# Editing an antibody against a DUF6922 protein

The surface our antibody covers is a patch of helices and loops, with a tryptophan set among many charged side chains. It belongs to a DUF6922 domain-containing protein from Bacteroidota.

Here is the target: MYFSDYPLHKEARLRKSLLWEYDTEKIDWLKMRNIIVQRVIERGRPDDFYAILNKYSLDGVKQAIRQIPNLNKKDVAFVSTIFGINKSELKCCTTKRLKTQHWES

And here is the starting Fv: VH: QVQLVQSGAEVKKPGSSVKVSCKASGYTYGSYDIEWVRQAPGQGLEWMGIINVSLGKTDYNQRFKGRVTITADESTSTAYMELSSLRSEDTAVYYCARIDSNRIGALTLWGQGTLVTVSS VL: DIVMTQTPLSLSVTPGQPASISCRSSQSVQESENYIALHWYLQKPGQSPQLLIYEASNRFSGVPDRFSGSGSGTDFTLKISRVEAEDVGVYYCMQLLDLPYTFGQGTKLEIK

Computed backbone of the complex, before any changes:
Amino acid sequence: MYFSDYPLHKEARLRKSLLWEYDTEKIDWLKMRNIIVQRVIERGRPDDFYAILNKYSLDGVKQAIRQIPNLNKKDVAFVSTIFGINKSELKCCTTKRLKTQHWES
Amino acid sequence: QVQLVQSGAEVKKPGSSVKVSCKASGYTYGSYDIEWVRQAPGQGLEWMGIINVSLGKTDYNQRFKGRVTITADESTSTAYMELSSLRSEDTAVYYCARIDSNRIGALTLWGQGTLVTVSS
Amino acid sequence: DIVMTQTPLSLSVTPGQPASISCRSSQSVQESENYIALHWYLQKPGQSPQLLIYEASNRFSGVPDRFSGSGSGTDFTLKISRVEAEDVGVYYCMQLLDLPYTFGQGTKLEIK
Repeated sequence: MYFSDYPLHKEARLRKSLLWEYDTEKIDWLKMRNIIVQRVIERGRPDDFYAILNKYSLDGVKQAIRQIPNLNKKDVAFVSTIFGINKSELKCCTTKRLKTQHWES
Repeated sequence: QVQLVQSGAEVKKPGSSVKVSCKASGYTYGSYDIEWVRQAPGQGLEWMGIINVSLGKTDYNQRFKGRVTITADESTSTAYMELSSLRSEDTAVYYCARIDSNRIGALTLWGQGTLVTVSS
Repeated sequence: DIVMTQTPLSLSVTPGQPASISCRSSQSVQESENYIALHWYLQKPGQSPQLLIYEASNRFSGVPDRFSGSGSGTDFTLKISRVEAEDVGVYYCMQLLDLPYTFGQGTKLEIK
């Protein structure tokens, strides 16, 4: 599993620019888990992944990923490869993935 | 290929306002930010502000002292920058730009620029 | 505000010769060992800025390998190993660490 060495990277911090909209000193990390995990999936670098894995555990991160309502096709492929999550487990991809944008009429 | 297409050039009088649009052509999923940068004739680049298009949250360069308002319409993939109380010093090319979703932490896409001329 | 200072502000270079541009920030733009929020742009005459180097040292897609970037903390350098006619324009460093984001003053590169 990618990033499996995350326990060795406990000093990793999220980049300030990932969360520029929020006061990071006032973040409720539990309530905002799914938002933060989605931001890291969409924009994150290795240290950002280490940070959320140390904050939420692997199971917590995987649960957040399953609950993301919208992910683009590249990020769906990314989470499947990196975290071993089947596309069928993802909320973003259940019934809505059957439609194409141009030829489903 | 995502492109940023801006509205056309404008000529304005001092004291008026201008609103420049920036449309993302090509469909993108997920949350993204649009940033605004201006360049006066013969001068460097100056960062004006940022919006998260999905959340509508903004932050502004305080040099503009509340004269800048950045908005977005997610349904049309269009961001707007409005600059009020125009002065001759606001004559510039105004750019929109964004970070691409390929995990590069830099402004990779730029609009073509919109010339705003403020003259009395 | 993080102030970005470029030197020189102007360069005139014989084609085929190297060029070097310095960018210094008023405070560190390196957030961690693995993240440097410092980027380089080229604005060719009559064009929008285009990304050359991201995170101090990484060439953006399609950028020729004669361009290279280096540095850490507060001191950064962009190098062109052999300047070509198409390299004329204004080069900017930019920090994307802390709001407001800021650019250097620009370095104009000309061919003699």

Numbering runs sequentially along each chain. Every structure and outcome we discuss is computed, and none has been measured.

At the start, the heavy chain gathers around target W20 and E21 and reaches the stretch from V40 to G44. The light chain meets target R15, K16, W20, R45 and D47. Each variant is built on the running best, initially this design.

Variant 1. We begin with heavy-chain I50L and L55Y and light-chain L97F. I50 rests against target W20, while L55 grazes E21, Y22 and R39, and L97 grazes K16. The variant ranks far worse. It has no reliable pose, so contacts cannot tell us why.

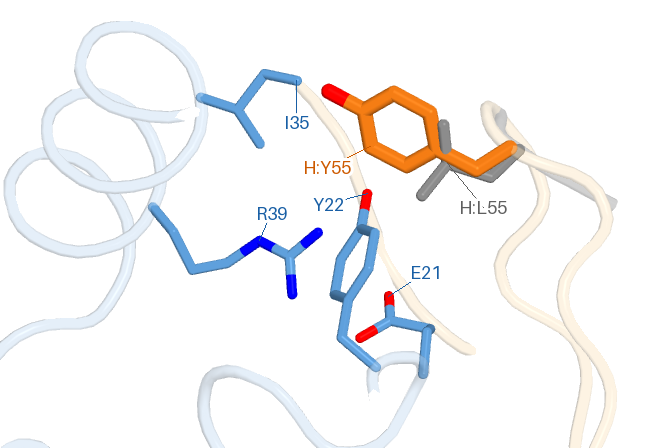
Heavy-chain L55Y is overlaid on the earlier pose, with the old side chain gray, the new one orange, and target E21, Y22, I35 and R39 blue. Dashes in these pictures mark polar contacts in a single prediction; the text follows the consensus of the predictions, so the two can differ.

Variant 2. Next come heavy-chain Y32E and light-chain Y35W and D98R. Y32 brushes target R43, Y35 lies against R15, and D98 forms a salt bridge with K16. Predicted affinity falls sharply. The pose is uncertain, though arginine facing a lysine could plausibly turn attraction into repulsion.

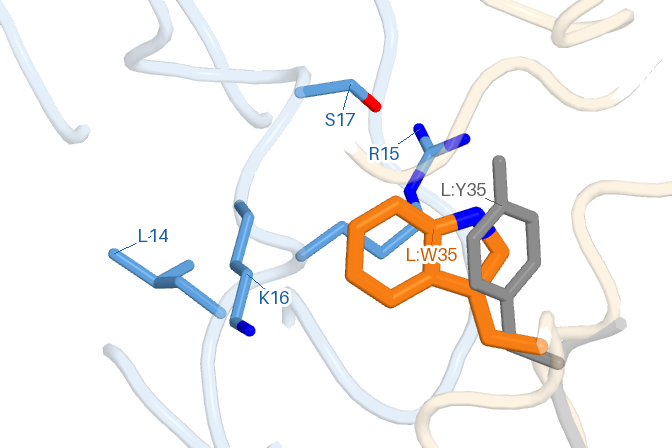
Light-chain Y35W is overlaid on the earlier pose beside target L14, R15, K16 and S17.

Variant 3. Heavy-chain G30N and R103F accompany light-chain L99F. R103, in CDR-H3, hydrogen-bonds to the target backbone at V40, I41 and G44, pairs with D75 and touches F78. G30 skims target E42, and L99 contacts W20. This is a much poorer predicted binder. No dependable pose emerges, but phenylalanine's inability to donate hydrogen bonds may contribute.

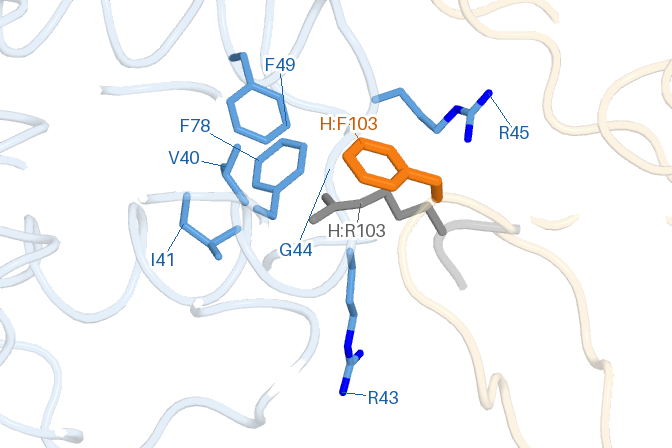
Heavy-chain R103F appears with target V40, I41, G44 and F78.

Variant 4. Now take heavy-chain S31R and D33W with light-chain D98E. D33, in CDR-H1, touches and hydrogen-bonds to target W20 and forms a salt bridge with R43, despite the like charge of E21 nearby. S31 grazes target R39, E42 and R43, and D98 pairs with K16. The modelled interaction gets far weaker, leaving no clear pose. Crowding and added positive charge near target R43 are possible causes.

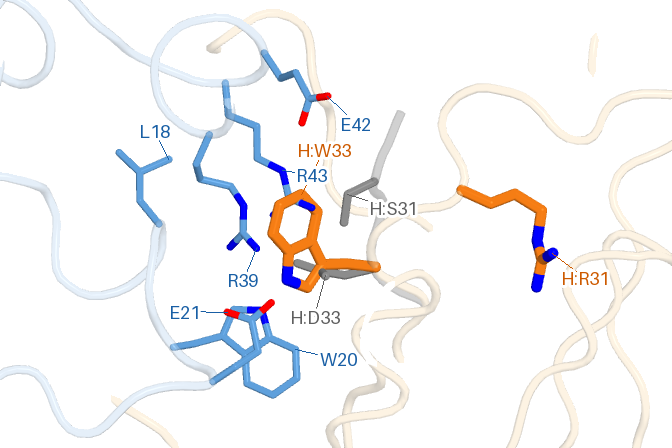
Heavy-chain D33W and S31R are overlaid on the earlier pose near target W20, E21, R39 and R43.

Variant 5. Heavy-chain Y27P, S31A and D33I all lie in CDR-H1. Y27 has no regular partner, S31 brushes the target around R43, and D33 holds W20 and R43. The set is predicted to impair binding severely. Placement is unreliable, but isoleucine cannot supply aspartate's polar bonds, and proline might distort the loop.

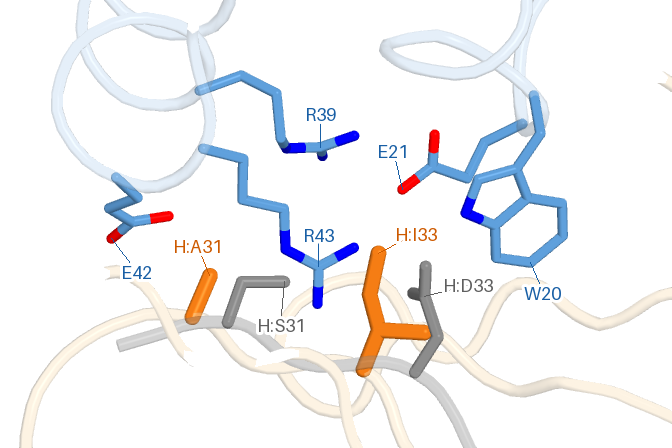
Heavy-chain D33I and S31A appear with target W20, E21, E42 and R43.

Variant 6. Here we have heavy-chain D33N and I104P with light-chain L96M. D33 links target W20 and R43, I104 has no lasting contact, and L96 skims S17. It ranks far worse, without a trustworthy pose. Asparagine keeps aspartate's size, so the lost charge is a suspect, as is the proline in CDR-H3.

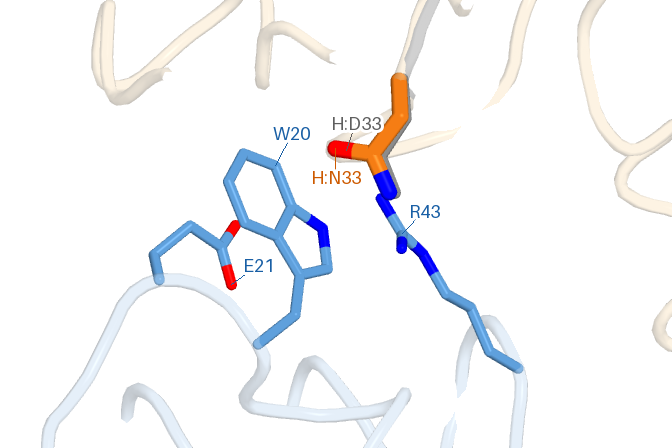
Heavy-chain D33N is overlaid on the earlier pose beside target W20, E21 and R43.

Variant 7. Heavy-chain Y27S and D33I join light-chain Y101K. Y27 has no settled contact, D33 bonds to target W20 and R43, and Y101 grazes S17 and W20. Predicted affinity falls steeply. The pose is unresolved, although removing an acid and adding a base may suit the neighbourhood of target R43 poorly.

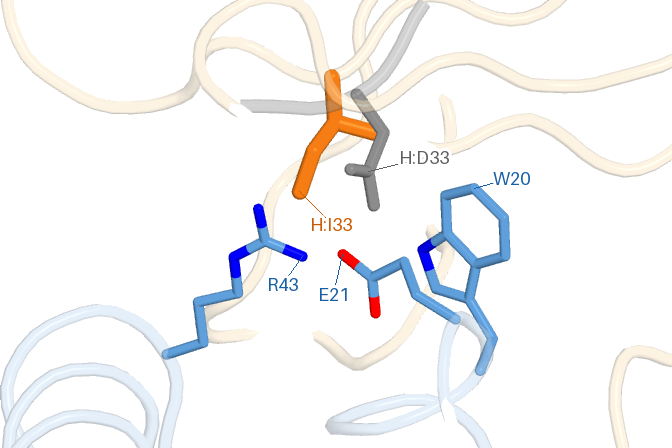
Heavy-chain D33I is overlaid on the earlier pose with target W20, E21 and R43.

Variant 8. Consider heavy-chain D33G, D59F and R103W. Both aspartates lie against target W20, and R103 bonds to the backbone at V40, I41 and G44. The result is a far poorer predicted binder with no convincing placement. Disturbing both regions together probably costs too many polar bonds.

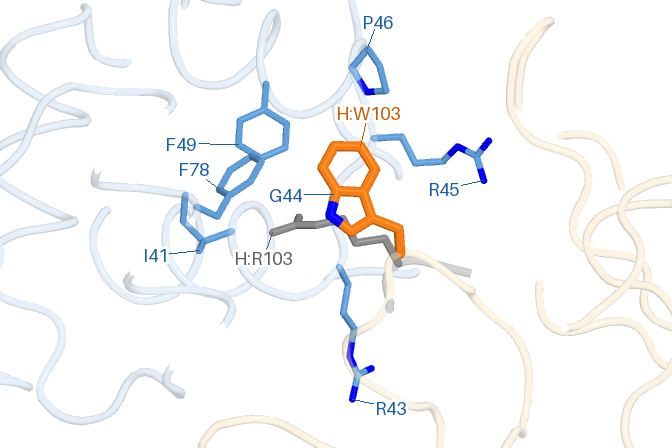
Heavy-chain R103W appears among target I41, G44, F49 and F78.

Variant 9. The edits are heavy-chain S31W, D33Q and D59M. S31 lightly touches target R39, E42 and R43, both aspartates flank W20, and D33 pairs with R43. The modelled interaction gets much weaker. With no reliable pose, we can only suspect the missing salt bridge or the added bulk.

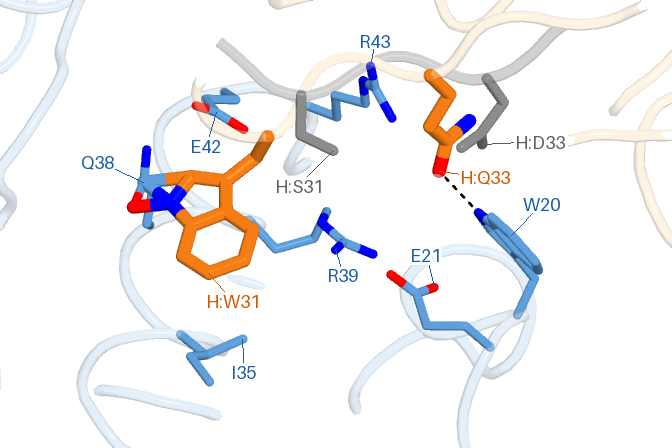
Heavy-chain D33Q and S31W appear with target W20, E21, R39 and R43.

Variant 10. Heavy-chain R103N and G105Y come with light-chain E55D. R103 holds the target backbone, D75 and F78, while G105 skims R15 and E55 pairs with R45. This ranks worse. N103 only brushes target R45, Y105 lies against R15 and bonds to the S17 backbone, and D55 keeps the salt bridge. The gains apparently fail to replace arginine's reach.

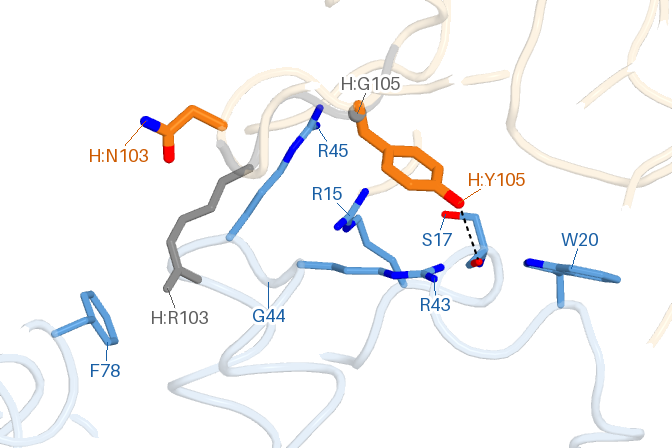
Heavy-chain R103N and G105Y appear with target R15, S17, G44 and R45.

Variant 11. Heavy-chain S31N and L55T come with light-chain L96M. S31 grazes target R39, E42 and R43, L55 grazes E21, Y22 and R39, and L96 skims S17. Predicted affinity rises, and all three edits enter the running best. N31 and M96 touch only lightly, T55 has no regular partner, and heavy-chain N52 loses its packing against target E21. These contacts do not explain the gain.

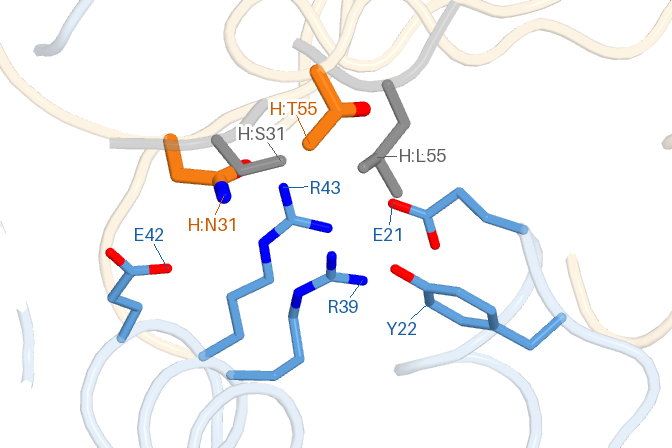
Heavy-chain S31N and L55T appear with target E21, Y22, R39, E42 and R43.

Variant 12. We turn to heavy-chain Y29W and N52G with light-chain L99A. Y29 currently contacts target N72 and E104, N52 hydrogen-bonds to E21, and L99 rests on W20. The edits are predicted to impair binding greatly. The pose shifts, W29 and A99 lack stable contacts, and G52 merely skims target W20 and E21. Heavy-chain T55 gains a bond to E21, but the thinner packing around W20 may outweigh it.

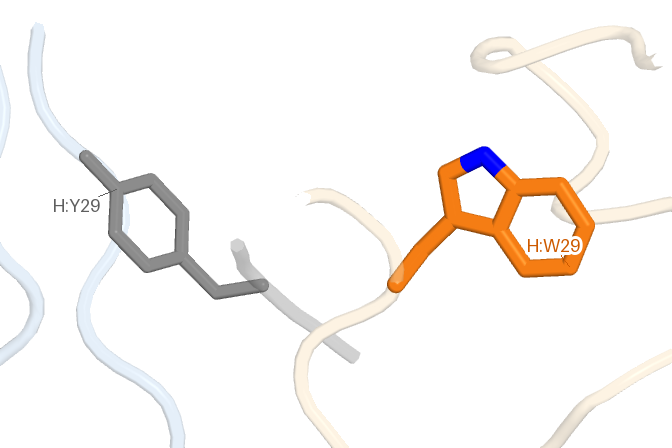
Heavy-chain Y29W is shown with the old binder overlaid on the new pose and no target residue close enough to draw.

Variant 13. Heavy-chain R103Y is paired with light-chain D98Y. R103 bonds to the target backbone at V40, I41 and G44, and D98 pairs with K16. The variant ranks far worse. In a shifted pose, the Y103 backbone bonds to target R45, and Y98 hydrogen-bonds to K16. These neutral contacts seem poor substitutes for the charged ones.

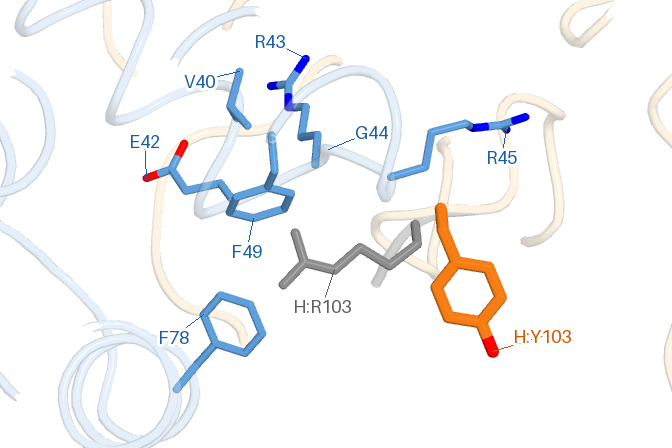
Heavy-chain R103Y appears with target V40, G44, R45 and F78.

Variant 14. Heavy-chain S54T and I99E and light-chain V29L alter CDR-H2, CDR-H3 and CDR-L1, at residues without consistent target contacts. The modelled interaction gets stronger, making this the running best. The new residues also lack such contacts, but the pose moves: light-chain Y35 now touches target D47 and hydrogen-bonds to D48, while heavy-chain Y29 leaves N72. The effect may be indirect, through loop shape.

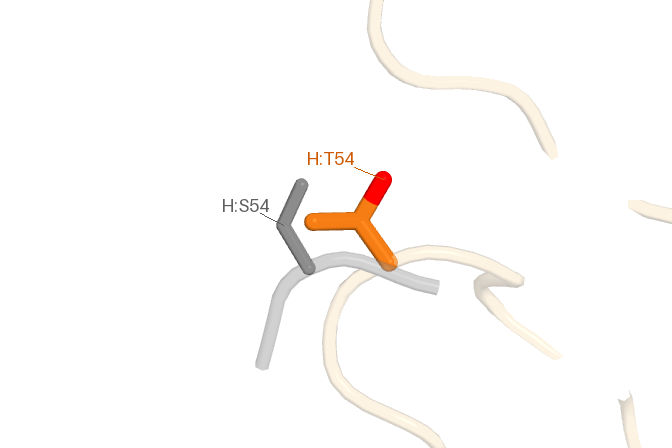
Heavy-chain S54T is shown with no target residue near enough to draw.

Variant 15. Heavy-chain R103Q accompanies the light-chain framework edit Y54L. R103 now bonds to target R15 and the I41 and G44 backbone and lies against R43, while Y54 brushes R45. Predicted affinity falls a long way. Q103 only grazes target R43, G44 and R45, and L54 has no stable partner. Glutamine can donate hydrogen bonds, but probably lacks the necessary length and charge.

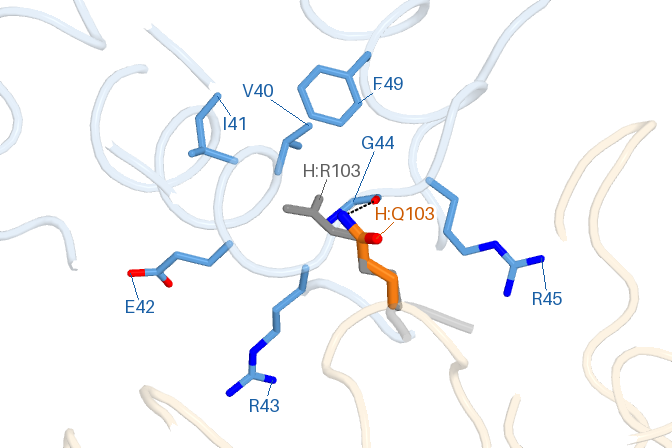
Heavy-chain R103Q appears with target I41, R43, G44 and R45.

Variant 16. Heavy-chain N31S restores the original serine, alongside light-chain Y35N. N31 hydrogen-bonds to target R43, and Y35 touches L14, R15, R45 and D47 and bonds to D48. This is a better predicted binder and becomes the running best. S31 still bonds to target R43, while N35 keeps R15 and D48 and adds a bond to the R13 backbone. Light-chain S32 gains contact with target A12, though light-chain E55 loses its salt bridge. The smaller asparagine may let CDR-L1 settle closer, but neither edit is tested alone.

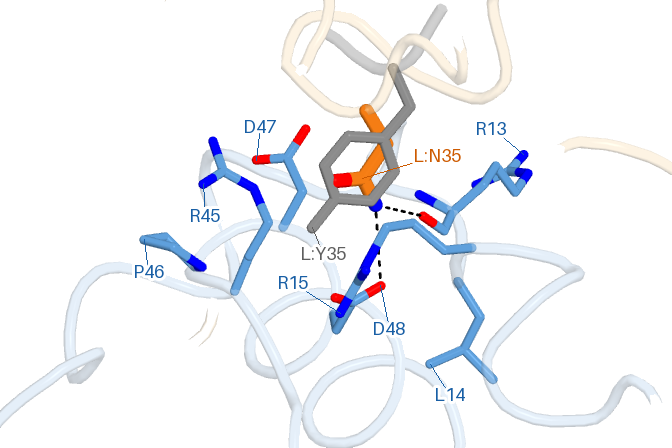
Light-chain Y35N appears with target R13, R15, D47 and D48.

Variant 16 is the best overall and ranks far better than the start, with a confidently predicted interface. It carries heavy-chain S54T, L55T and I99E and light-chain V29L, Y35N and L96M.

Here is its sequence: VH: QVQLVQSGAEVKKPGSSVKVSCKASGYTYGSYDIEWVRQAPGQGLEWMGIINVTTGKTDYNQRFKGRVTITADESTSTAYMELSSLRSEDTAVYYCAREDSNRIGALTLWGQGTLVTVSS VL: DIVMTQTPLSLSVTPGQPASISCRSSQSLQESENNIALHWYLQKPGQSPQLLIYEASNRFSGVPDRFSGSGSGTDFTLKISRVEAEDVGVYYCMQMLDLPYTFGQGTKLEIK

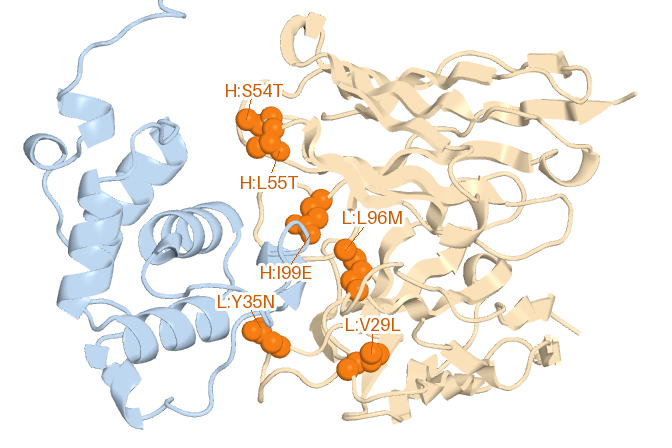
The final complex shows the target in pale blue, the binder in pale orange, and side chains that differ from the start as orange spheres.

So what does this target want? Since the edits always come in groups, preferences at single positions are inferences. The predictions favor a long, positive hydrogen-bond donor, heavy-chain R103, reaching the target backbone at V40, I41 and G44. They also favor a small acid, heavy-chain D33, linking target W20 and R43. Around W20 they keep the packing of heavy-chain I50, K57 and D59 and light-chain L99, with polar heavy-chain N52 bonding to target E21.

On the light chain, they favor acidic D98 opposite target K16, and polar E31, S32, N34 and N35 facing target A12 to K16, D47 and D48. The predicted gains come mostly from edits at or beyond the rim of the interface. The things to avoid are replacing heavy-chain D33 or R103, stripping side chains from around target W20, and giving up the negative charge facing target K16.